An exposed β-strand poses a mixed chemical problem for a binder. Its backbone offers hydrogen bonds that demand close alignment, while the side chains around it range from oily to charged. The target here, a TNase-like domain-containing protein from Bacteroidota, presents such a site to a 72-residue minibinder. All structures and binding changes below come from computer prediction, not laboratory measurement.

The target sequence: MQTKANKQILVRPHYEIVKVVDGDGLIVKNIFTNKEEEIRLLGIDAPELKICKKLKNDERELHLPSEFLIELGYRSFNFLKKKAKPKTNITIIQEVKNQQDRFGRTLAYIILPNGKTLNKILIQKGYAKPYNKVYCDELSLYQKLNLKAKRKKKGLYLTTDIF

The starting binder: QKKKKVYVDEYVIFISSSSLSEAVKVLREKPGSNNIIVVIDDPDEDYDIEDLVELFAVLRKIGIRFVEIIFR

Here is the predicted structure of the unmutated complex.
Amino acid sequence: MQTKANKQILVRPHYEIVKVVDGDGLIVKNIFTNKEEEIRLLGIDAPELKICKKLKNDERELHLPSEFLIELGYRSFNFLKKKAKPKTNITIIQEVKNQQDRFGRTLAYIILPNGKTLNKILIQKGYAKPYNKVYCDELSLYQKLNLKAKRKKKGLYLTTDIF
Amino acid sequence: QKKKKVYVDEYVIFISSSSLSEAVKVLREKPGSNNIIVVIDDPDEDYDIEDLVELFAVLRKIGIRFVEIIFR
Repeated sequence: MQTKANKQILVRPHYEIVKVVDGDGLIVKNIFTNKEEEIRLLGIDAPELKICKKLKNDERELHLPSEFLIELGYRSFNFLKKKAKPKTNITIIQEVKNQQDRFGRTLAYIILPNGKTLNKILIQKGYAKPYNKVYCDELSLYQKLNLKAKRKKKGLYLTTDIF
Repeated sequence: QKKKKVYVDEYVIFISSSSLSEAVKVLREKPGSNNIIVVIDDPDEDYDIEDLVELFAVLRKIGIRFVEIIFR
């Protein structure tokens, strides 16, 4: 019998979007303190925008050219910019056991004013895939939604089977 | 069930509820605070984030900087 650890989340209301950085990263700020914070969207992965170690690993693992992967990354980035406009009021949700990545970015789900989760939208529309290398509470849901987006050729899946 | 206990210390208000809907109800009646820990003791339910939208709306109205929520 495997016992499950309690789910523990931190709810941080009263933030707004400052800008999108790439297909899975944003700068946000607390509307009372104006303190900025870099968010890495938890549970998802989008193609890179430039040559880096991650992109070179992707090129090798996916057998796709770097130029193609960067083009896909810009499509994800542009989609996220449309969904995450500056000054949008948001709520940040963190998992207590998954608060930061090794670069010190905040790992989070972002809740939009309409109640939808930005992370989930990117998966549903085919602009990001589940990040399977680190467990998060929503991972199983994102895996199911990814399969659906892939079957329906949403977003990036219109032009590639993998990314 | 004796679960709507509110404990106040220097930094934290503690709320314990047996369901998500009860937690929302308690929070609607509670005045604003600094930090809150909410325990939802509902082991048969597996809430995802979008199940919690009403809870987030209530938390936003009461001016809390952040809340820790524990599902047990």

The binder lays its third strand along target residues Lys7 to Val11 and rests its second helix on the neighbouring surface. Every substitution is in the binder, and each variant is built on the best design so far, initially the starting design.

## Positions 49, 56 and 64

The first variant combines p.Ile49Tyr, p.Phe56Ala and p.Ile64Leu. In the helix, Ile49 meets target Tyr109 and Glu138, while Phe56 meets target Val11, Ile93 and Ile111. Loop residue Ile64 grazes target Pro13 and His14. Would this variant bind better or worse than the start?

Worse, by prediction, with no reliable binding arrangement. Losing a well-surrounded ring is a plausible cause, but the three effects cannot be separated.

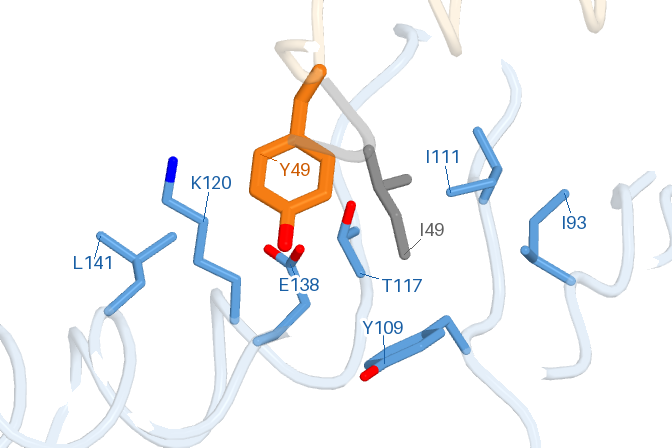
The p.Ile49Tyr site, overlaid on the earlier pose, with the old side chain gray, the new one orange, and target residues including Tyr109 and Glu138 blue. Throughout, dashed lines are the polar contacts of just the one model drawn; some don't hold up in repeat predictions, and the text doesn't count them.

## A hydroxyl at 56

With p.Phe56Tyr, a hydroxyl joins the ring facing target Val11, Ile93 and Ile111. Is that beneficial, detrimental or neutral?

Detrimental, in the model, which cannot place the binder with confidence. Those hydrocarbon side chains probably offer the hydroxyl nothing to replace the water it gives up.

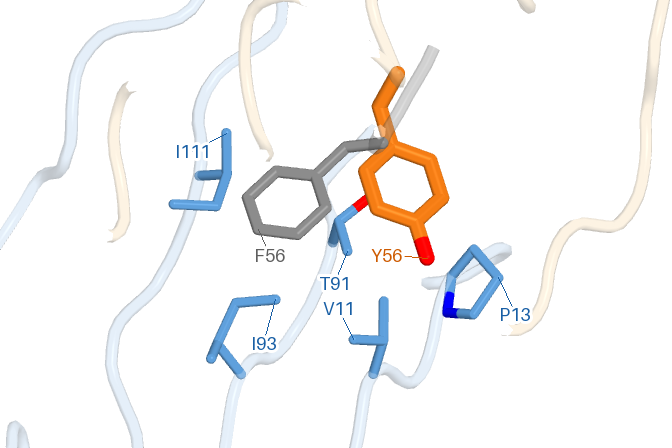
The p.Phe56Tyr site beside target Val11, Ile93 and Ile111.

## An amide at 69

Strand residue Ile69 pairs its backbone with target Ile9 and leans against both Ile9 and Val11. Does p.Ile69Gln strengthen, weaken or preserve binding?

It weakens predicted binding and leaves the complex uncertain. Glutamine can make the same backbone bonds, so the likely cost is a polar amide among oily neighbours.

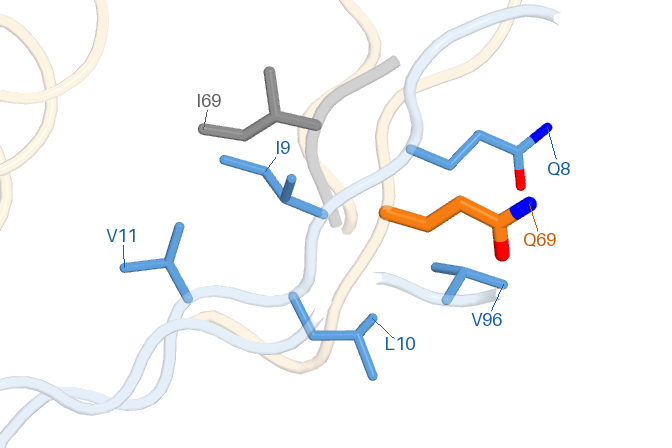
The p.Ile69Gln site, overlaid on the earlier pose, near target Ile9 and Val11.

## Positions 49, 67 and 68

Next come p.Ile49Phe, p.Val67Ser and p.Glu68Met. Ile49 touches target Tyr109 and Glu138. On the strand, Val67 pairs its backbone with target Val11, and Glu68 lies against target Leu10 and Val96. Where does this variant stand against the start?

Behind it, by prediction. With no dependable pose, the blame cannot be assigned to any one substitution.

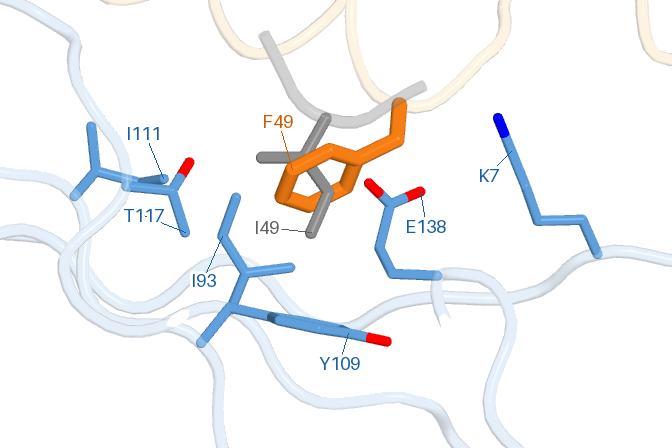
The p.Ile49Phe site with target Tyr109, Ile111 and Glu138.

## Valine at 64

The substitution p.Ile64Val removes one carbon from the loop side chain that skims target Pro13 and His14. Would binding be better or worse?

Better, the model predicts, and this becomes the best design so far. Val64 makes a backbone hydrogen bond to target His14, binder Arg60 bonds to the backbone of target Pro13, and binder Phe56 reaches target Ile9. The smaller side chain may let the loop settle closer.

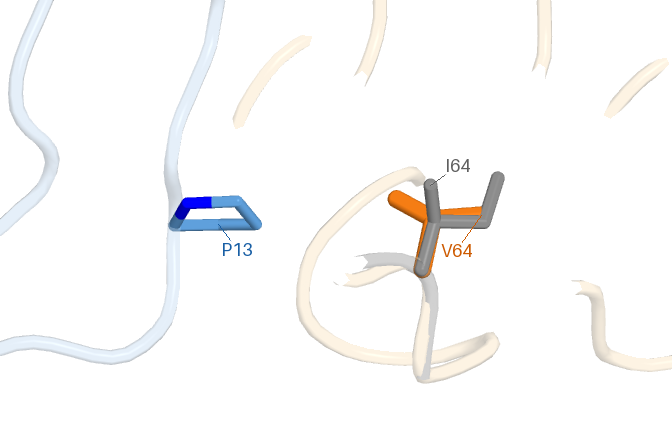
The p.Ile64Val site next to target Pro13.

## Tyrosine at 56, with Val64

Binder Phe56 now touches target Ile9 as well as Val11, Ile93 and Ile111. In this setting, is p.Phe56Tyr helpful, harmful or neutral?

Very harmful, by prediction, and no trustworthy complex emerges. Two losses in two backgrounds suggest that this patch has neither room nor a partner for the hydroxyl.

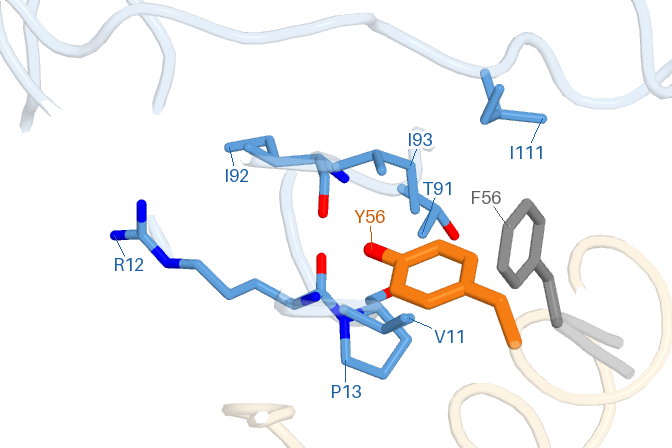
The p.Phe56Tyr site, overlaid on the earlier pose, among target Val11, Ile93 and Ile111.

## Methionine at 67

Binder Val67 holds target Val11 through backbone hydrogen bonding. Would p.Val67Met strengthen, weaken or preserve the interaction?

Weaken it, by this computed estimate. Met67 keeps the backbone bond and adds side-chain contact with Val11, but binder Phe56 loses target Ile9. Valine's branched shape favors strands, and flexible methionine may support this one less well.

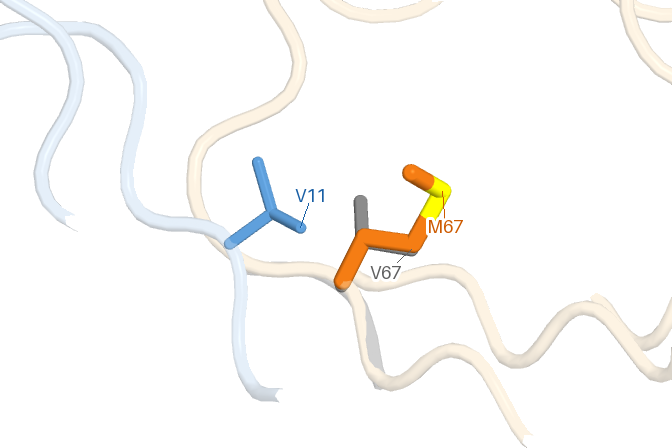
The p.Val67Met site opposite target Val11.

## Leucine at 66

Strand residue Phe66 rests on target Leu10 and Arg12, and p.Phe66Leu trades its ring for a smaller branched group. Where does that leave the variant?

About level with the best design so far in predicted binding, so Phe66 stays. The binder adopts a different pose, with Leu66 against target Pro13, which makes the two side chains hard to compare directly.

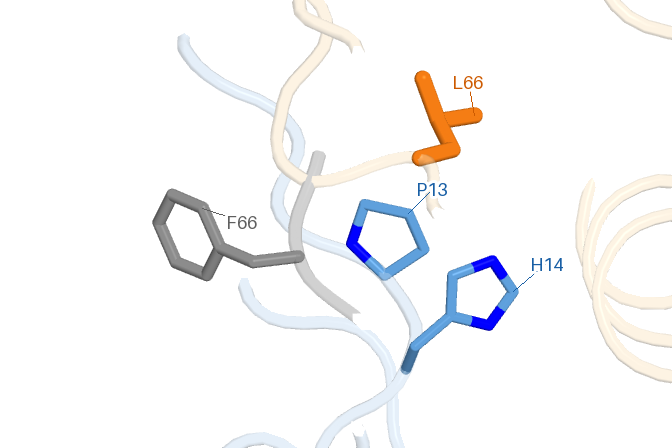
The p.Phe66Leu site near target Pro13 and His14, with the old binder overlaid on the new pose.

## Positions 67, 68 and 71

This variant joins p.Val67Met, p.Glu68Arg and p.Phe71Gln along the strand. Val67 pairs with target Val11, Glu68 touches target Leu10, and Phe71 covers target Lys7 and Ile9 while pairing with the Lys7 backbone. Would it bind better or worse?

Worse, in the prediction. Met67 adds contact with Val11, Arg68 hydrogen-bonds to target Gln8, and Gln71 keeps only the backbone bond. Binder Asp46 gains a salt bridge to target Lys7, while binder Arg60 leaves target Pro13. Methionine is a suspect, having already lost on its own.

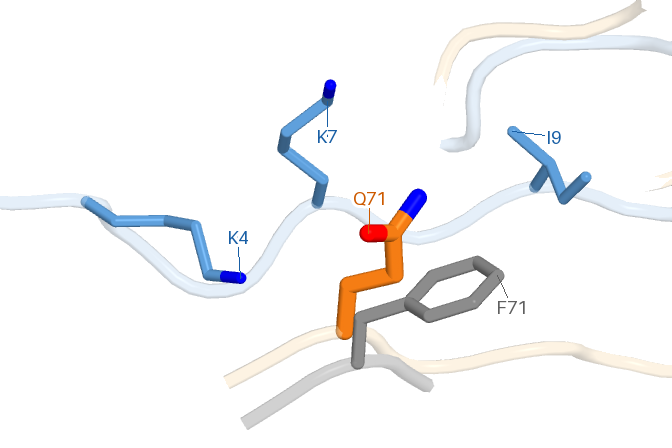
The p.Phe71Gln site with target Lys4, Lys7 and Ile9.

## Lysine at 71

With p.Phe71Lys, a charged chain replaces the ring lying over target Lys7 and Ile9. Is the change beneficial, detrimental or neutral?

Strongly detrimental, according to the model, which finds no convincing placement. Glutamine here still allowed a defined complex, albeit with other substitutions, so repulsion from target Lys7 may add to any cost of losing the ring.

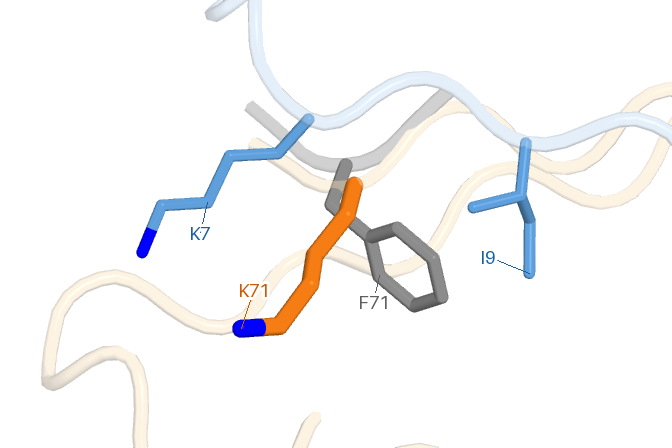
The p.Phe71Lys site beside target Lys7 and Ile9.

## Phenylalanine at 49

Now p.Ile49Phe appears alone, at the helix position touching target Tyr109 and Glu138. Does it strengthen, weaken or preserve binding?

It greatly weakens predicted binding, and the binder's position becomes uncertain. Both side chains are hydrophobic, so shape is the likelier problem: a rigid ring may not fit where isoleucine does.

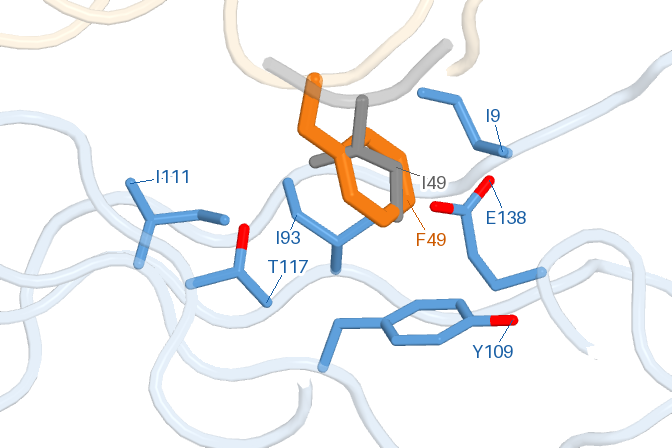
The p.Ile49Phe site among target Tyr109, Ile111 and Glu138.

## Positions 63, 68 and 71

Here p.Gly63Pro accompanies p.Glu68Arg and p.Phe71Gln. Loop residue Gly63 brushes target His14, Glu68 meets target Leu10, and Phe71 meets target Lys7 and Ile9. Where does this variant stand against the best design so far?

Ahead, by prediction, and all three substitutions carry forward. Arg68 bonds to target Gln8, Gln71 retains its backbone pairing, and binder Asp46 forms a salt bridge with target Lys7. Pro63 hardly reaches target His14, but binder Ile62 gains a backbone bond to it, and Val64 settles against target Pro13. Binder Glu50 and Arg60 lose their hydrogen bonds to target Thr117 and Pro13, respectively.

Proline may stiffen the loop usefully. However, this variant also lacks the Met67 of the earlier combination, so proline's share is unknown.

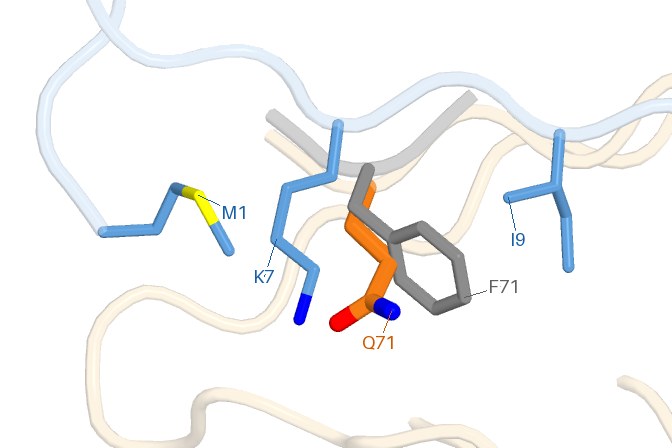
The p.Phe71Gln site with target Met1, Lys7 and Ile9.

## Methionine at 67, beside Arg68

In the updated strand, Val67 still pairs with the backbone of target Val11. Would the p.Val67Met variant bind the target better or worse than the best design so far?

Far worse, the model predicts. Yet Met67 keeps the pairing and adds contact with Val11, binder Tyr47 leans on target Lys7, and binder Glu50 regains its bonds to target Thr117. These contacts do not explain the loss.

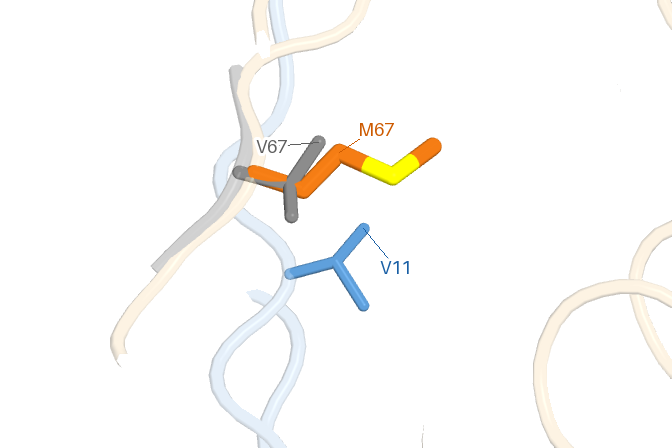
The p.Val67Met site facing target Val11.

## Alanine at 53

Helix residue Val53 only just reaches target Gly115. Is p.Val53Ala helpful, harmful or neutral?

Roughly neutral, as computed, and valine stays. Ala53 makes no consistent target contact. Elsewhere, binder Glu50 and Arg72 gain hydrogen bonds to target Thr117 and Lys4, while binder Asp48 approaches the like charge of target Glu138. The side chain at 53 seems to contribute little.

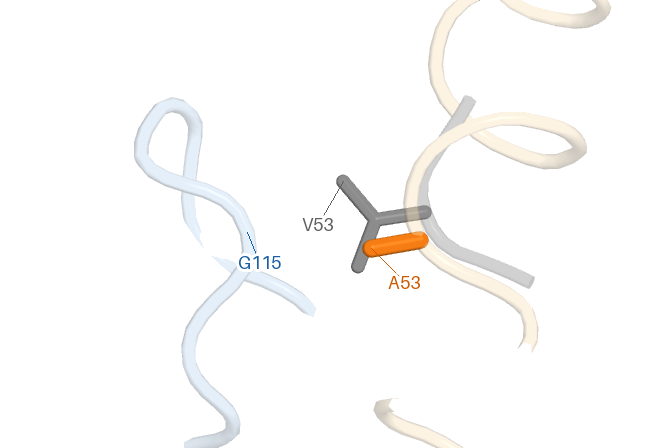
The p.Val53Ala site near target Gly115.

## Leucine at 66, revisited

Binder Phe66 now rests only on target Arg12. Does p.Phe66Leu strengthen, weaken or preserve binding in this background?

It strengthens predicted binding and is kept. Leu66 touches both Leu10 and Arg12 of the target. Since the same substitution was neutral earlier, the intervening loop and strand changes probably alter how leucine fits.

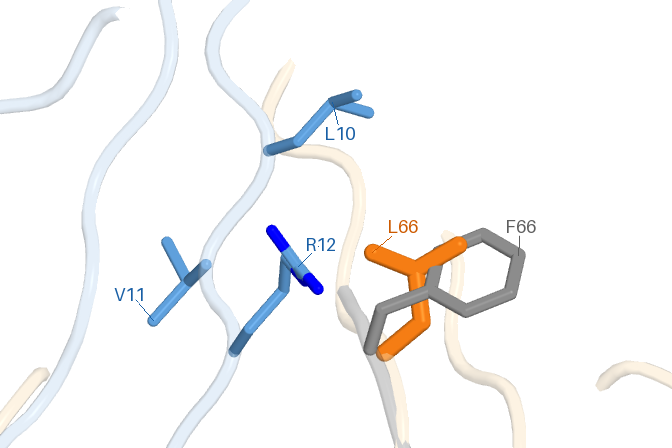
The p.Phe66Leu site with target Leu10, Val11 and Arg12.

## Positions 46, 50 and 71

This variant carries p.Asp46Tyr, p.Glu50Asp and p.Gln71Tyr. Asp46, in a loop, forms a salt bridge with target Lys7, and Glu50, in the helix, forms one with target Lys120. Gln71 pairs with the Lys7 backbone. Where does the combination stand?

Behind the best design so far, by prediction. Tyr46 trades its salt bridge for contact with target Gln2, Asp50 keeps its bridge, and Tyr71 lies on target Lys4 and Lys7. Binder Phe56 loses target Ile9. The lost interactions may outweigh the new ones, though no substitution is isolated.

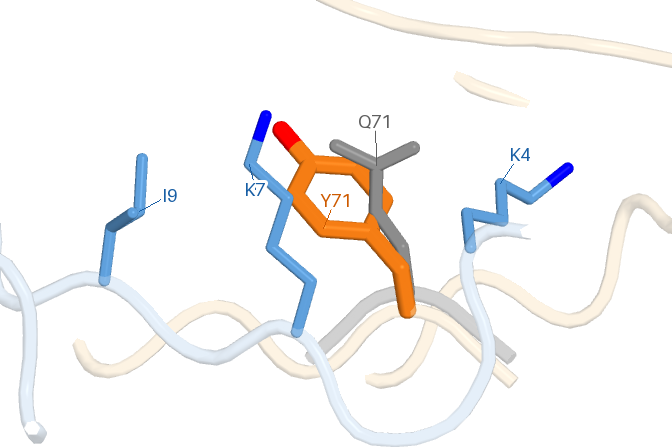
The p.Gln71Tyr site beside target Lys4, Lys7 and Ile9.

## Tryptophan at 66

Binder Leu66 sits against target Leu10 and Arg12. Would the larger side chain of p.Leu66Trp bind better or worse?

Worse, in the model. Trp66 keeps Leu10 but loses Arg12, and binder Arg68 loses its own contact with Leu10. The double ring may be too bulky to share this surface.

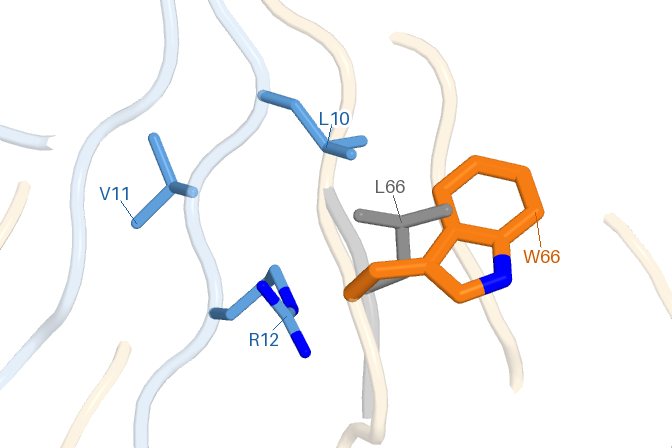
The p.Leu66Trp site near target Leu10, Val11 and Arg12.

## Phenylalanine at 50

The substitution p.Glu50Phe replaces the acid paired with target Lys120 with an uncharged ring. Is that beneficial, detrimental or neutral?

Severely detrimental, by prediction, leaving no reliable pose. Phenylalanine cannot form the salt bridge, and its bulk may also suit this polar spot poorly.

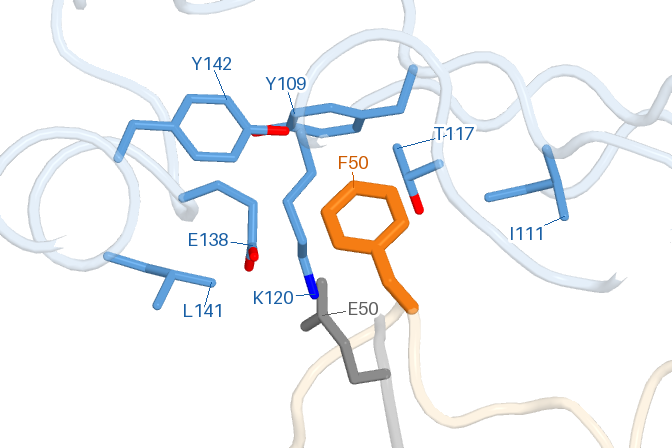
The p.Glu50Phe site among target Thr117, Lys120 and Glu138.

## What the predictions favor

The best design overall carries p.Gly63Pro, p.Ile64Val, p.Phe66Leu, p.Glu68Arg and p.Phe71Gln. It is predicted to bind far better than the start, with a confidently modelled interface.

Its sequence: QKKKKVYVDEYVIFISSSSLSEAVKVLREKPGSNNIIVVIDDPDEDYDIEDLVELFAVLRKIPVRLVRIIQR

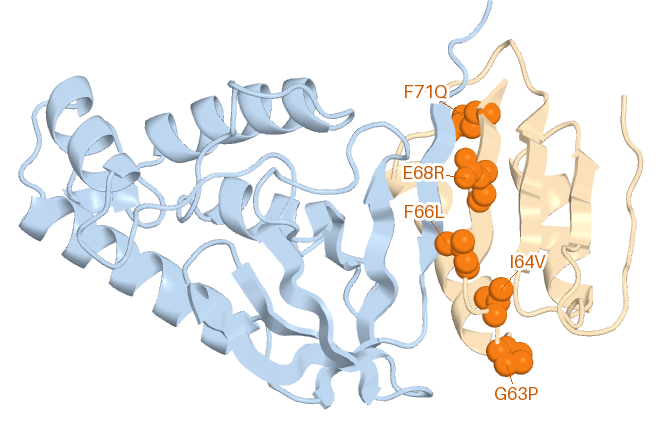
The final complex, with the target pale blue, the binder pale orange, and side chains that differ from the start as orange spheres.

The predictions favor a binder strand whose positions 67, 69 and 71 pair with the backbone of target Val11, Ile9 and Lys7. Branched hydrophobic residues suit that strand: leucine at 66, valine at 67 and isoleucine at 69. On the helix, they favor phenylalanine at 56 for the target's oily patch of Ile9, Val11, Ile93 and Ile111, isoleucine at 49 against target Tyr109, and an acid at 50 facing target Lys120.

At the edges, valine is preferred to isoleucine at 64, and position 53 tolerates trimming. Pro63, Arg68 and Gln71 are supported only as a group, which comes with a hydrogen bond to target Gln8 and a salt bridge between binder Asp46 and target Lys7.

The predictions argue against aromatic rings at 49 or 50, tyrosine at 56, tryptophan at 66, methionine at 67, glutamine at 69 and lysine at 71. On this modelled surface, a side chain that fits tends to do better than a larger one, even when the larger one adds contacts.